The starting design is a 75-residue minibinder modelled against a GDSL esterase/lipase from Sorghum bicolor. Every structure and outcome described here comes from computation, and no binding has been measured.

Target sequence: MSCLHVVHAQPPPLRQEVEYYEEYQRCLRARVGPSRTAAIVRGALHVVSIGTNGFLENYFLPLATGRFAQFTPPEFEDFLVAGARQFLARIHRLGARRVTFAGLAAIGCLPLERTTNALRGGGCVEEYNDVARSFNAKLQAMVRGLRDEFPRLRLAYKPGNFW

Starting binder: MSSIFLVVSPADPDVPDEYPIFGVGEDADGNTVVLTFTAPIELDPDTDPDDDAGMLALAERLREAFRRRVAEELS

The binder's first strand pairs backbone to backbone with the target strand running from Leu45 to Ser49, and its third strand pairs with the target's N-terminal segment. Between them, binder Phe22 rests against target Leu4, Tyr20, Tyr21 and Tyr24. The binder's helix covers target Leu45, Val47, Thr100 and Ala156, while acidic residues near its start meet the target's arginines.

## Trial 1: Binder positions 21 and 49

When the binder receives tyrosine in place of Ile21 and serine in place of Pro49, predicted binding should persist about unchanged. Strand position 21 only grazes target Tyr24 with either side chain, and loop position 49 gives up a marginal contact with target Arg98. Neither seems to bear much load, and the starting design remains the running best.

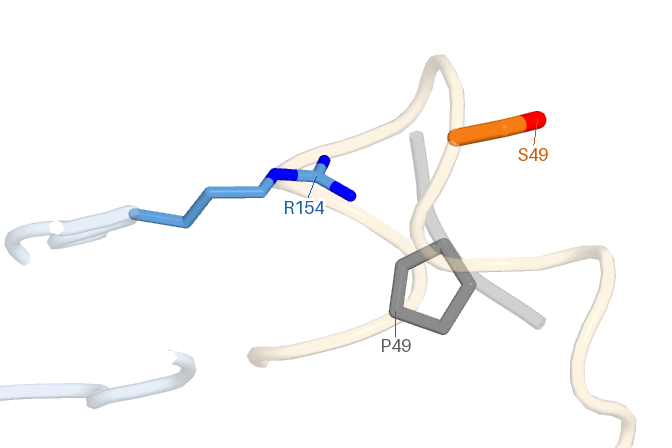
Serine in place of Pro49 near target Arg154, with the old binder laid onto the new pose, the old side chain gray, the new orange and the target blue. Throughout, dashed lines are the polar contacts of just the one model drawn; the description keeps to bonds found in a majority of the models.

## Trial 2: Binder positions 2, 32 and 34

Valine in place of Ser2, with isoleucine in place of both Thr32 and Val34, makes predicted binding little different. Val2 and Ile32 both reach target Pro11. The third strand's backbone bonds shift from target His8 and Val6 to Val7 and His5, so the pairing is rearranged without evident profit. The changes are dropped.

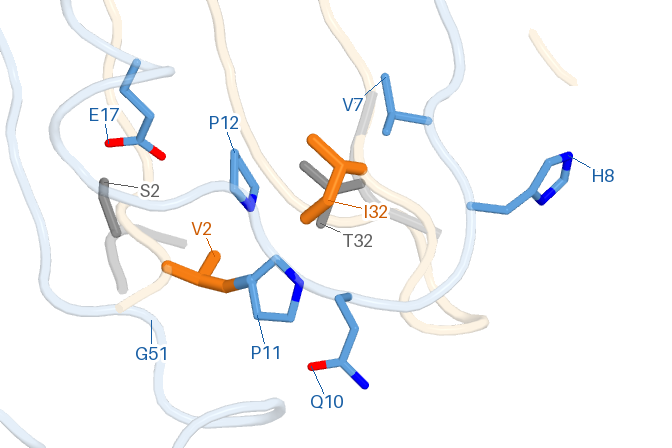
Isoleucine in place of Thr32 and valine in place of Ser2, with target Val7, His8, Pro11, Pro12 and Gly51.

## Trial 3: Binder positions 3 and 36

Where asparagine stands in place of Ser3 and isoleucine in place of Thr36, computed affinity is preserved. In the opening loop, Asn3 meets target Leu14 and hydrogen-bonds to the backbone of target Gly51. Ile36 lacks the hydroxyl that bonded to the target's N-terminal segment, but adds contact with target Glu23. Gains and losses may cancel, and neither change is kept.

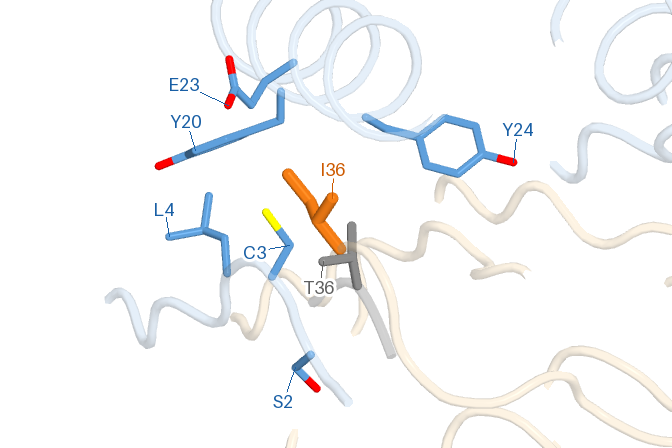
Isoleucine in place of Thr36, with target Ser2, Cys3, Leu4, Glu23 and Tyr24.

## Trial 4: Binder positions 12 and 18

If the binder takes on phenylalanine in place of Asp12 and lysine in place of Glu18, its predicted engagement will likely hold steady. Loop residue Asp12 only brushed target Arg36, whereas the ring lies against target Ala39 and Ile40. Position 18 loses its backbone bond to target Arg31. The exchange brings no net return and is set aside.

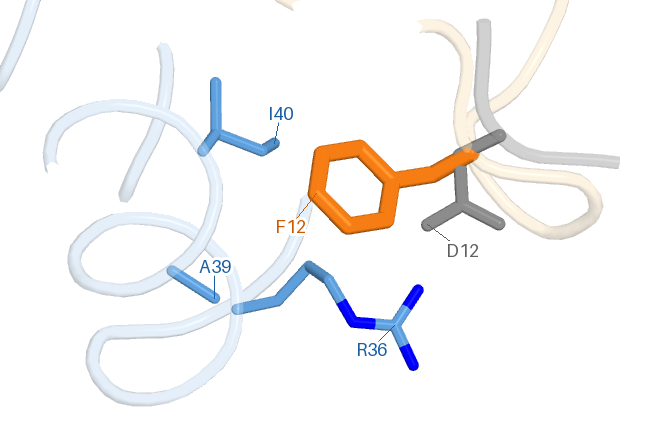
Phenylalanine in place of Asp12, with target Arg36, Ala39 and Ile40.

## Trial 5: Binder positions 8, 21 and 32

Phenylalanine in place of Val8, leucine in place of Ile21 and tyrosine in place of Thr32: predicted to be on par with the running best. Positions 8 and 32 keep their backbone bonds to target Leu45 and His8, and Leu21 stays peripheral. Tyr32 spreads from target Pro12 onto Gln10 and Pro11, but the broader contact earns nothing evident, and the starting design stays.

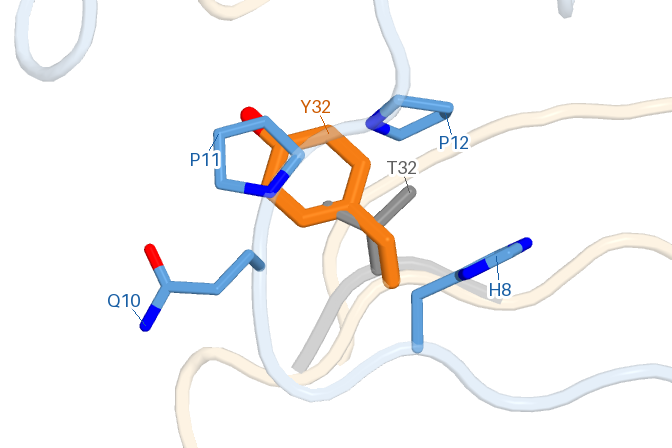
Tyrosine in place of Thr32, with target His8, Gln10, Pro11 and Pro12.

## Trial 6: Binder positions 2 and 5

When glycine in place of Ser2 and leucine in place of Phe5 are applied, modelled binding should strengthen. On the first strand, Phe5 touched target Tyr21, His46, Val48, Phe87 and Ile91; leucine retains only Tyr21 and Phe87. Gly2 hardly meets the target. Elsewhere, binder Val24 reaches target Tyr20, binder Glu26 reaches target Pro11, and binder Asp50 forms a salt bridge with target Arg98.

A smaller side chain or a more flexible terminus may let the binder settle differently, though the two effects cannot be separated. Both changes enter the running best.

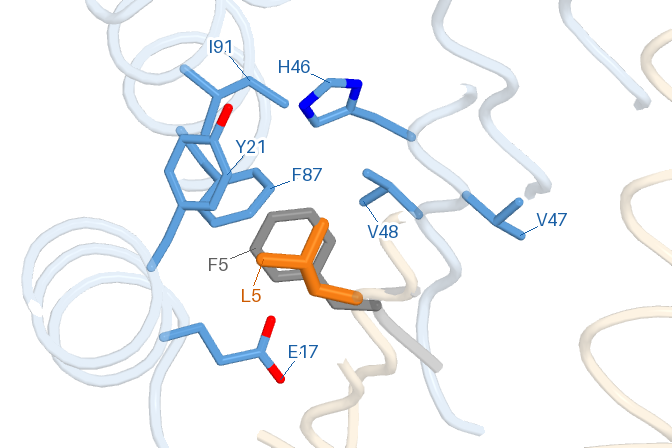
Leucine in place of Phe5, with target Tyr21, His46, Val48, Phe87 and Ile91.

## Trial 7: Binder positions 3 and 63

Aspartate in place of Ser3 and glutamate in place of Arg63 leave predicted binding much as it was. Asp3 touches target Leu14 and bonds to the target's Gly51 backbone, but brings negative charge close to target Glu17, which may offset the gain. On the helix, Glu63 keeps contact with target Val47 and adds a hydrogen bond to target Ser49. Neither is retained.

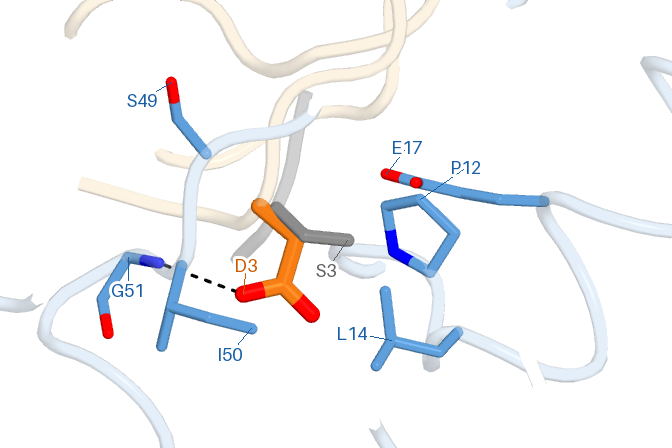
Aspartate in place of Ser3, with target Leu14, Glu17 and Gly51.

## Trial 8: Binder positions 5, 6 and 26

Where phenylalanine goes in place of both Leu5 and Leu6, and glutamine in place of Glu26, computed affinity slips. Phe5 recovers its former contacts, Phe6 meets target Val47 as leucine did, and Gln26 lets go of target Pro11. Adjacent rings may be too bulky for the paired strand, consistent with trial 6, but no single change is isolated. All are discarded.

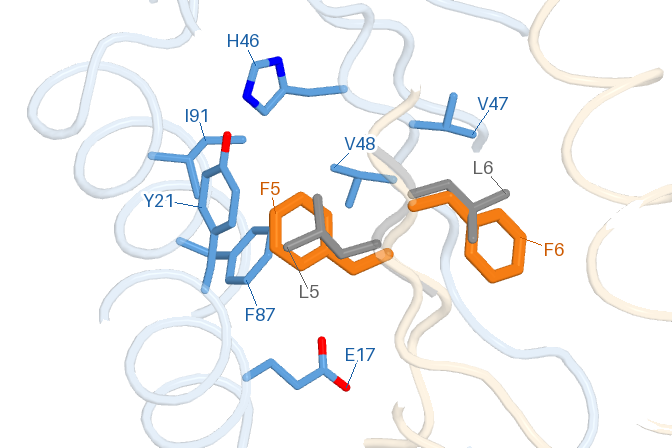
Phenylalanine in place of Leu5 and Leu6, with target Tyr21, His46, Val47, Val48 and Phe87.

## Trial 9: Binder positions 7 and 63

If the binder takes on alanine in place of Val7 and methionine in place of Arg63, its modelled engagement will likely be preserved. Alanine still reaches target Tyr21 and His46, and methionine lies on target Val47 as arginine did. Position 7 apparently tolerates less bulk, and position 63 needs no particular charge. The running best stands.

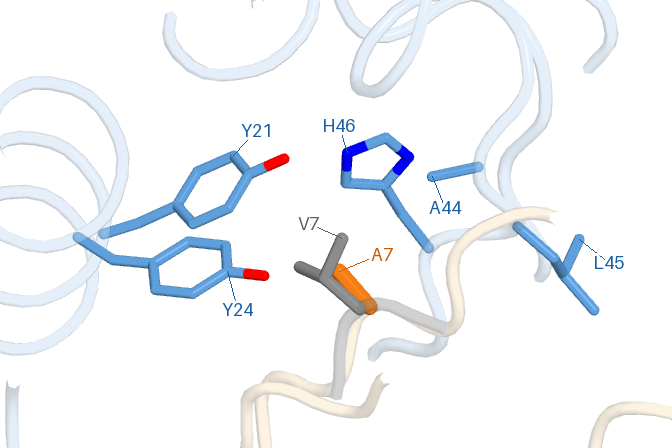
Alanine in place of Val7, with target Tyr21 and His46.

## Trial 10: Binder positions 4, 56 and 64

Leucine in place of Ile4, phenylalanine in place of Leu56 and arginine in place of Glu64: predicted to bind more poorly than the running best. Leu4 keeps the backbone bond to target Ser49, and helix position 64 makes no lasting contact. Phe56 extends beyond target Thr100 and Ala156 to Phe101, Tyr157 and Lys158. However, binder Asp50 loses its links to target Arg98 and Arg154, which may outweigh the added packing. The set is rejected.

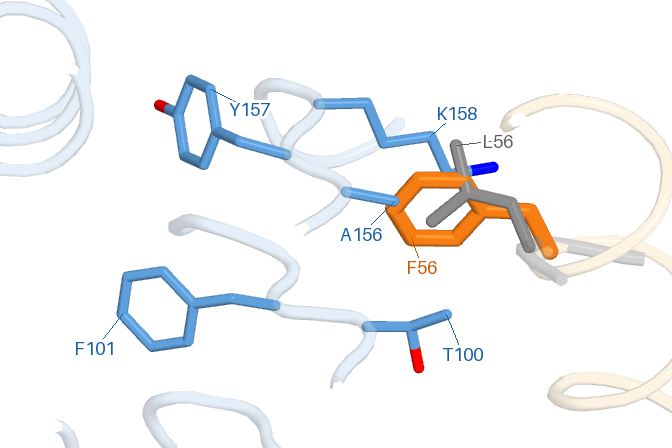
Phenylalanine in place of Leu56, with target Thr100, Phe101, Ala156, Tyr157 and Lys158.

## Trial 11: Binder positions 22 and 24

When methionine in place of Phe22 and glutamate in place of Val24 are applied to the second strand, predicted binding should weaken sharply. Methionine still touches target Tyr20, Tyr21 and Tyr24 but misses target Leu4. Valine lay against target Glu17 and Tyr20; glutamate loses that packing and sets like charges side by side. Both poorer filling and repulsion are plausible causes, and neither change survives.

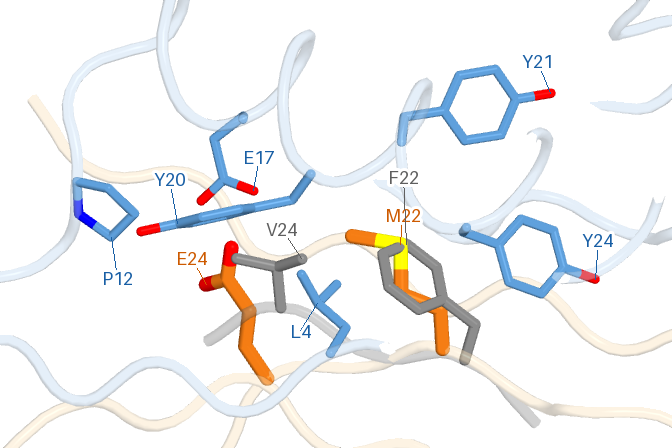
Methionine in place of Phe22 and glutamate in place of Val24, with target Leu4, Glu17, Tyr20, Tyr21 and Tyr24.

## Trial 12: Binder positions 3, 6 and 22

Alanine in place of Ser3, asparagine in place of Leu6 and methionine in place of Phe22 make predicted binding much weaker. Ala3 gains contacts with target Glu17 and Phe87, but Met22 again misses target Leu4. Asn6 keeps its backbone bond to target Val47 while losing the side-chain packing, probably because a polar amide suits that nonpolar partner poorly. None is carried forward.

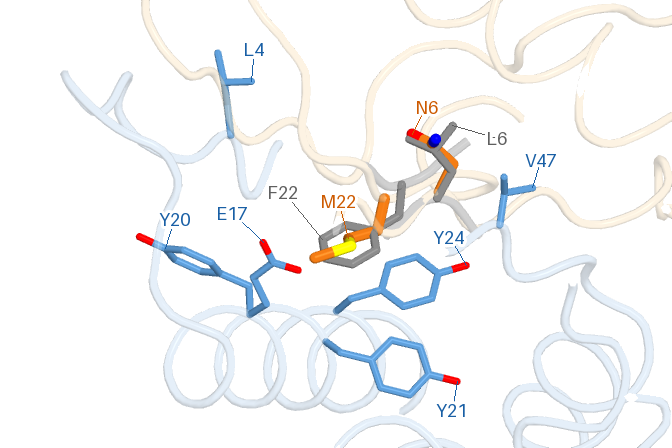
Methionine in place of Phe22 and asparagine in place of Leu6, with target Leu4, Tyr20, Tyr21, Tyr24 and Val47.

## Trial 13: Binder positions 52 and 58

Where serine stands in place of Asp52 and lysine in place of Leu58, computed affinity falls steeply. At the start of the helix, serine cannot maintain the salt bridge to target Arg154 and scarcely reaches target Ala156. Lys58 still touches target Leu45, but brings a charge to a nonpolar contact. Either could be costly, and binder Ile4 also loses its backbone bond to target Ser49. Both changes are dropped.

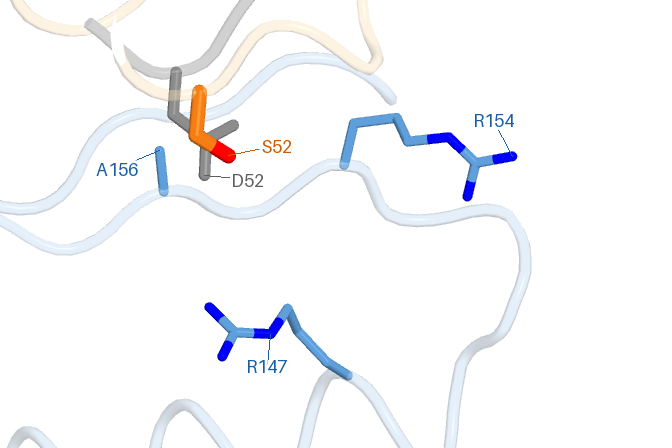
Serine in place of Asp52, with target Arg147, Arg154 and Ala156.

## Trial 14: Binder positions 1, 31 and 52

If the binder takes on tyrosine in place of Met1, glutamine in place of Asn31 and tryptophan in place of Asp52, its predicted engagement will likely be impaired. The previously loose terminus makes backbone bonds to target Thr52 and Asn53, and Gln31 firms up contact with target His8 and Ala9. Trp52, however, trades the salt bridge with target Arg154 for contact with target Lys158, and binder Asp50 releases target Arg98 and Arg154. The lost charge pairing may dominate. The running best is unchanged.

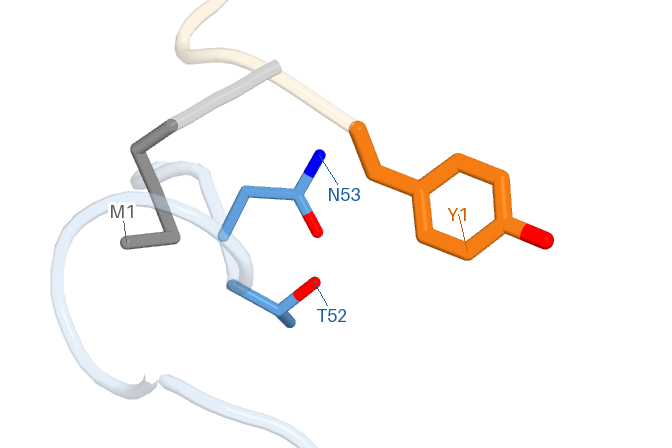
Tyrosine in place of Met1, with target Thr52 and Asn53 and the old binder laid onto the new pose.

## Trial 15: Binder positions 3, 6 and 22

Histidine in place of Ser3, glutamine in place of Leu6 and leucine in place of Phe22: predicted to bind far more poorly than the running best. His3 bonds to target Glu17 and touches target Phe87. Gln6 loses the packing against target Val47, while Leu22 reaches target Tyr21 and Tyr24 but neither Leu4 nor Tyr20. The resemblance to trial 12 suggests that a polar residue at 6, loss of the ring at 22, or both are harmful. All are set aside.

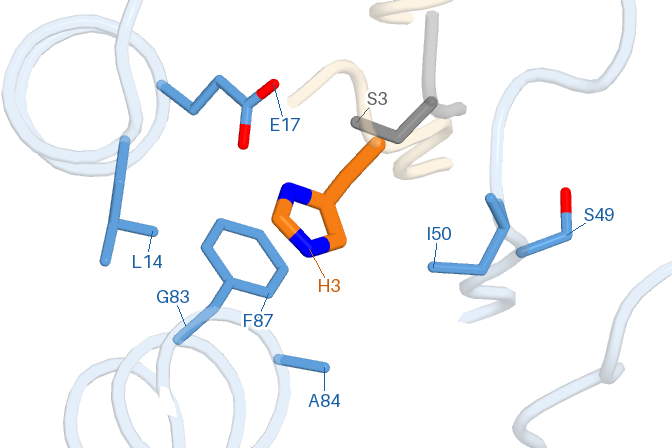
Histidine in place of Ser3, with target Leu14, Glu17 and Phe87.

## Trial 16: Binder positions 3, 4 and 56

When asparagine in place of Ser3, leucine in place of Ile4 and tryptophan in place of Leu56 are applied, modelled binding should strengthen. Asn3 touches target Leu14 and bonds to the backbone of target Pro12 and Gly51. Leu4 keeps its pairing with target Ser49 and adds a backbone bond to target Glu17. The broad indole of Trp56 covers everything phenylalanine reached in trial 10, plus target Ala102, this time without loss of the binder's Asp50 links.

Asn3 and Leu4 each appeared earlier in sets that brought no gain, so tryptophan is an appealing explanation, but the credit belongs to the combination. All three join the running best.

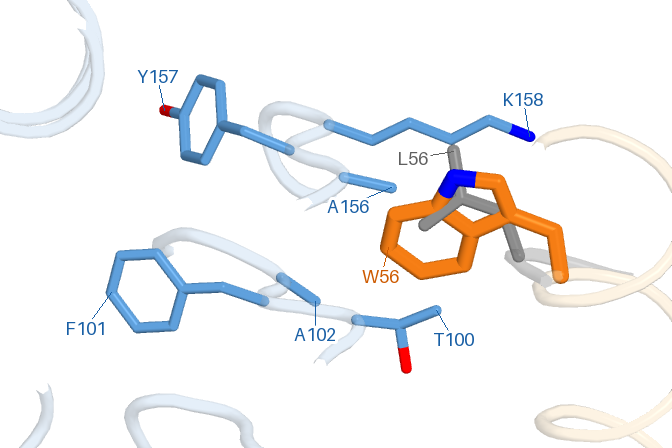
Tryptophan in place of Leu56, with target Thr100, Phe101, Ala102, Ala156, Tyr157 and Lys158.

## Trial 17: Binder positions 1, 9 and 52

Proline in place of Met1, threonine in place of Ser9 and glutamate in place of Asp52 make no real difference to predicted binding. Pro1 holds target Thr52 but releases Asn53, while Thr9 settles against target Ile40. Glu52 touches target Ala156 and loses the salt bridge to target Arg154, but binder Asp50 takes it over, leaving target Arg98. That handover may explain the tolerance. The changes are not kept.

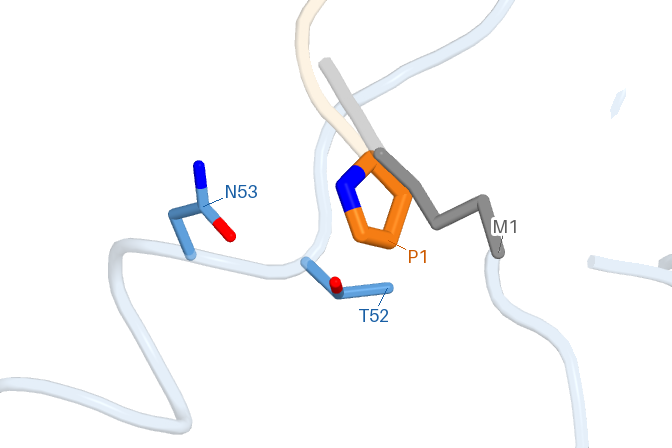
Proline in place of Met1, with target Thr52 and Asn53.

## Trial 18: Binder positions 1 and 6

Where histidine goes in place of Met1 and tyrosine in place of Leu6, computed affinity drops markedly. His1 largely keeps the backbone bonds to target Thr52 and Asn53, and Tyr6 both pairs with and lies against target Val47. Binder Asn3, Glu26 and Thr32 lose hydrogen bonds to target Pro12, Asn53 and Gln10, respectively. The contacts at the changed positions do not explain so large a fall, and both changes are discarded.

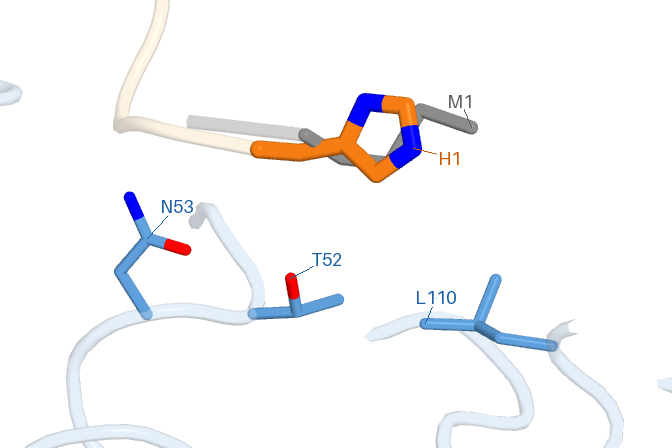
Histidine in place of Met1, with target Thr52, Asn53 and Leu110.

## The resulting design

The best design overall comes from trial 16 and carries Gly2, Asn3, Leu4, Leu5 and Trp56. It is predicted to bind far better than the starting design, with a confidently modelled interface.

Final binder: MGNLLLVVSPADPDVPDEYPIFGVGEDADGNTVVLTFTAPIELDPDTDPDDDAGMWALAERLREAFRRRVAEELS

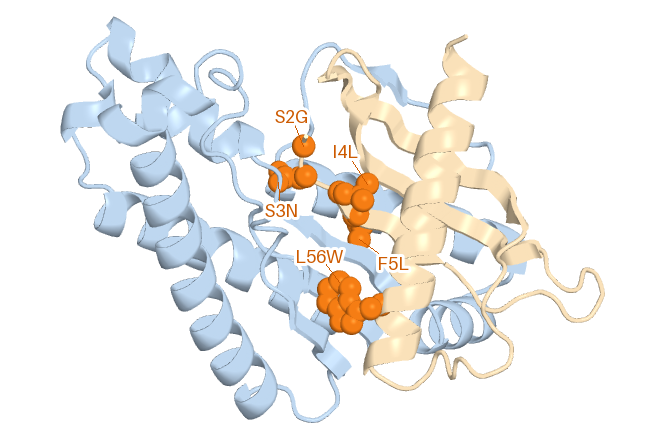
The final complex, with the target pale blue, the binder pale orange and side chains that differ from the start as orange spheres.

## What this target wants

The predictions favor a binder that pairs its backbone with target Leu45, Val47 and Ser49 on one side and the target's N-terminal segment on the other. Leucine suits binder positions 5 and 6. Every design with an aromatic or polar replacement at 6 fares worse, although always alongside other changes.

On the second strand, the models favor phenylalanine at 22, spanning target Leu4, Tyr20, Tyr21 and Tyr24, and a small nonpolar residue at 24. On the helix, they favor tryptophan at 56 over the target surface around Thr100 and Tyr157, in company with binder Asn3 and Leu4. They also favor leucine at 58 against target Leu45, and acidic residues at 50 and 52 facing target Arg98 and Arg154.

The predictions argue against removing the ring at binder position 22, placing charge at 24 or 58, or leaving target Arg154 without an acidic partner. Binder positions 21, 32 and 63 appear permissive, and extra contacts alone are no assurance of better predicted binding.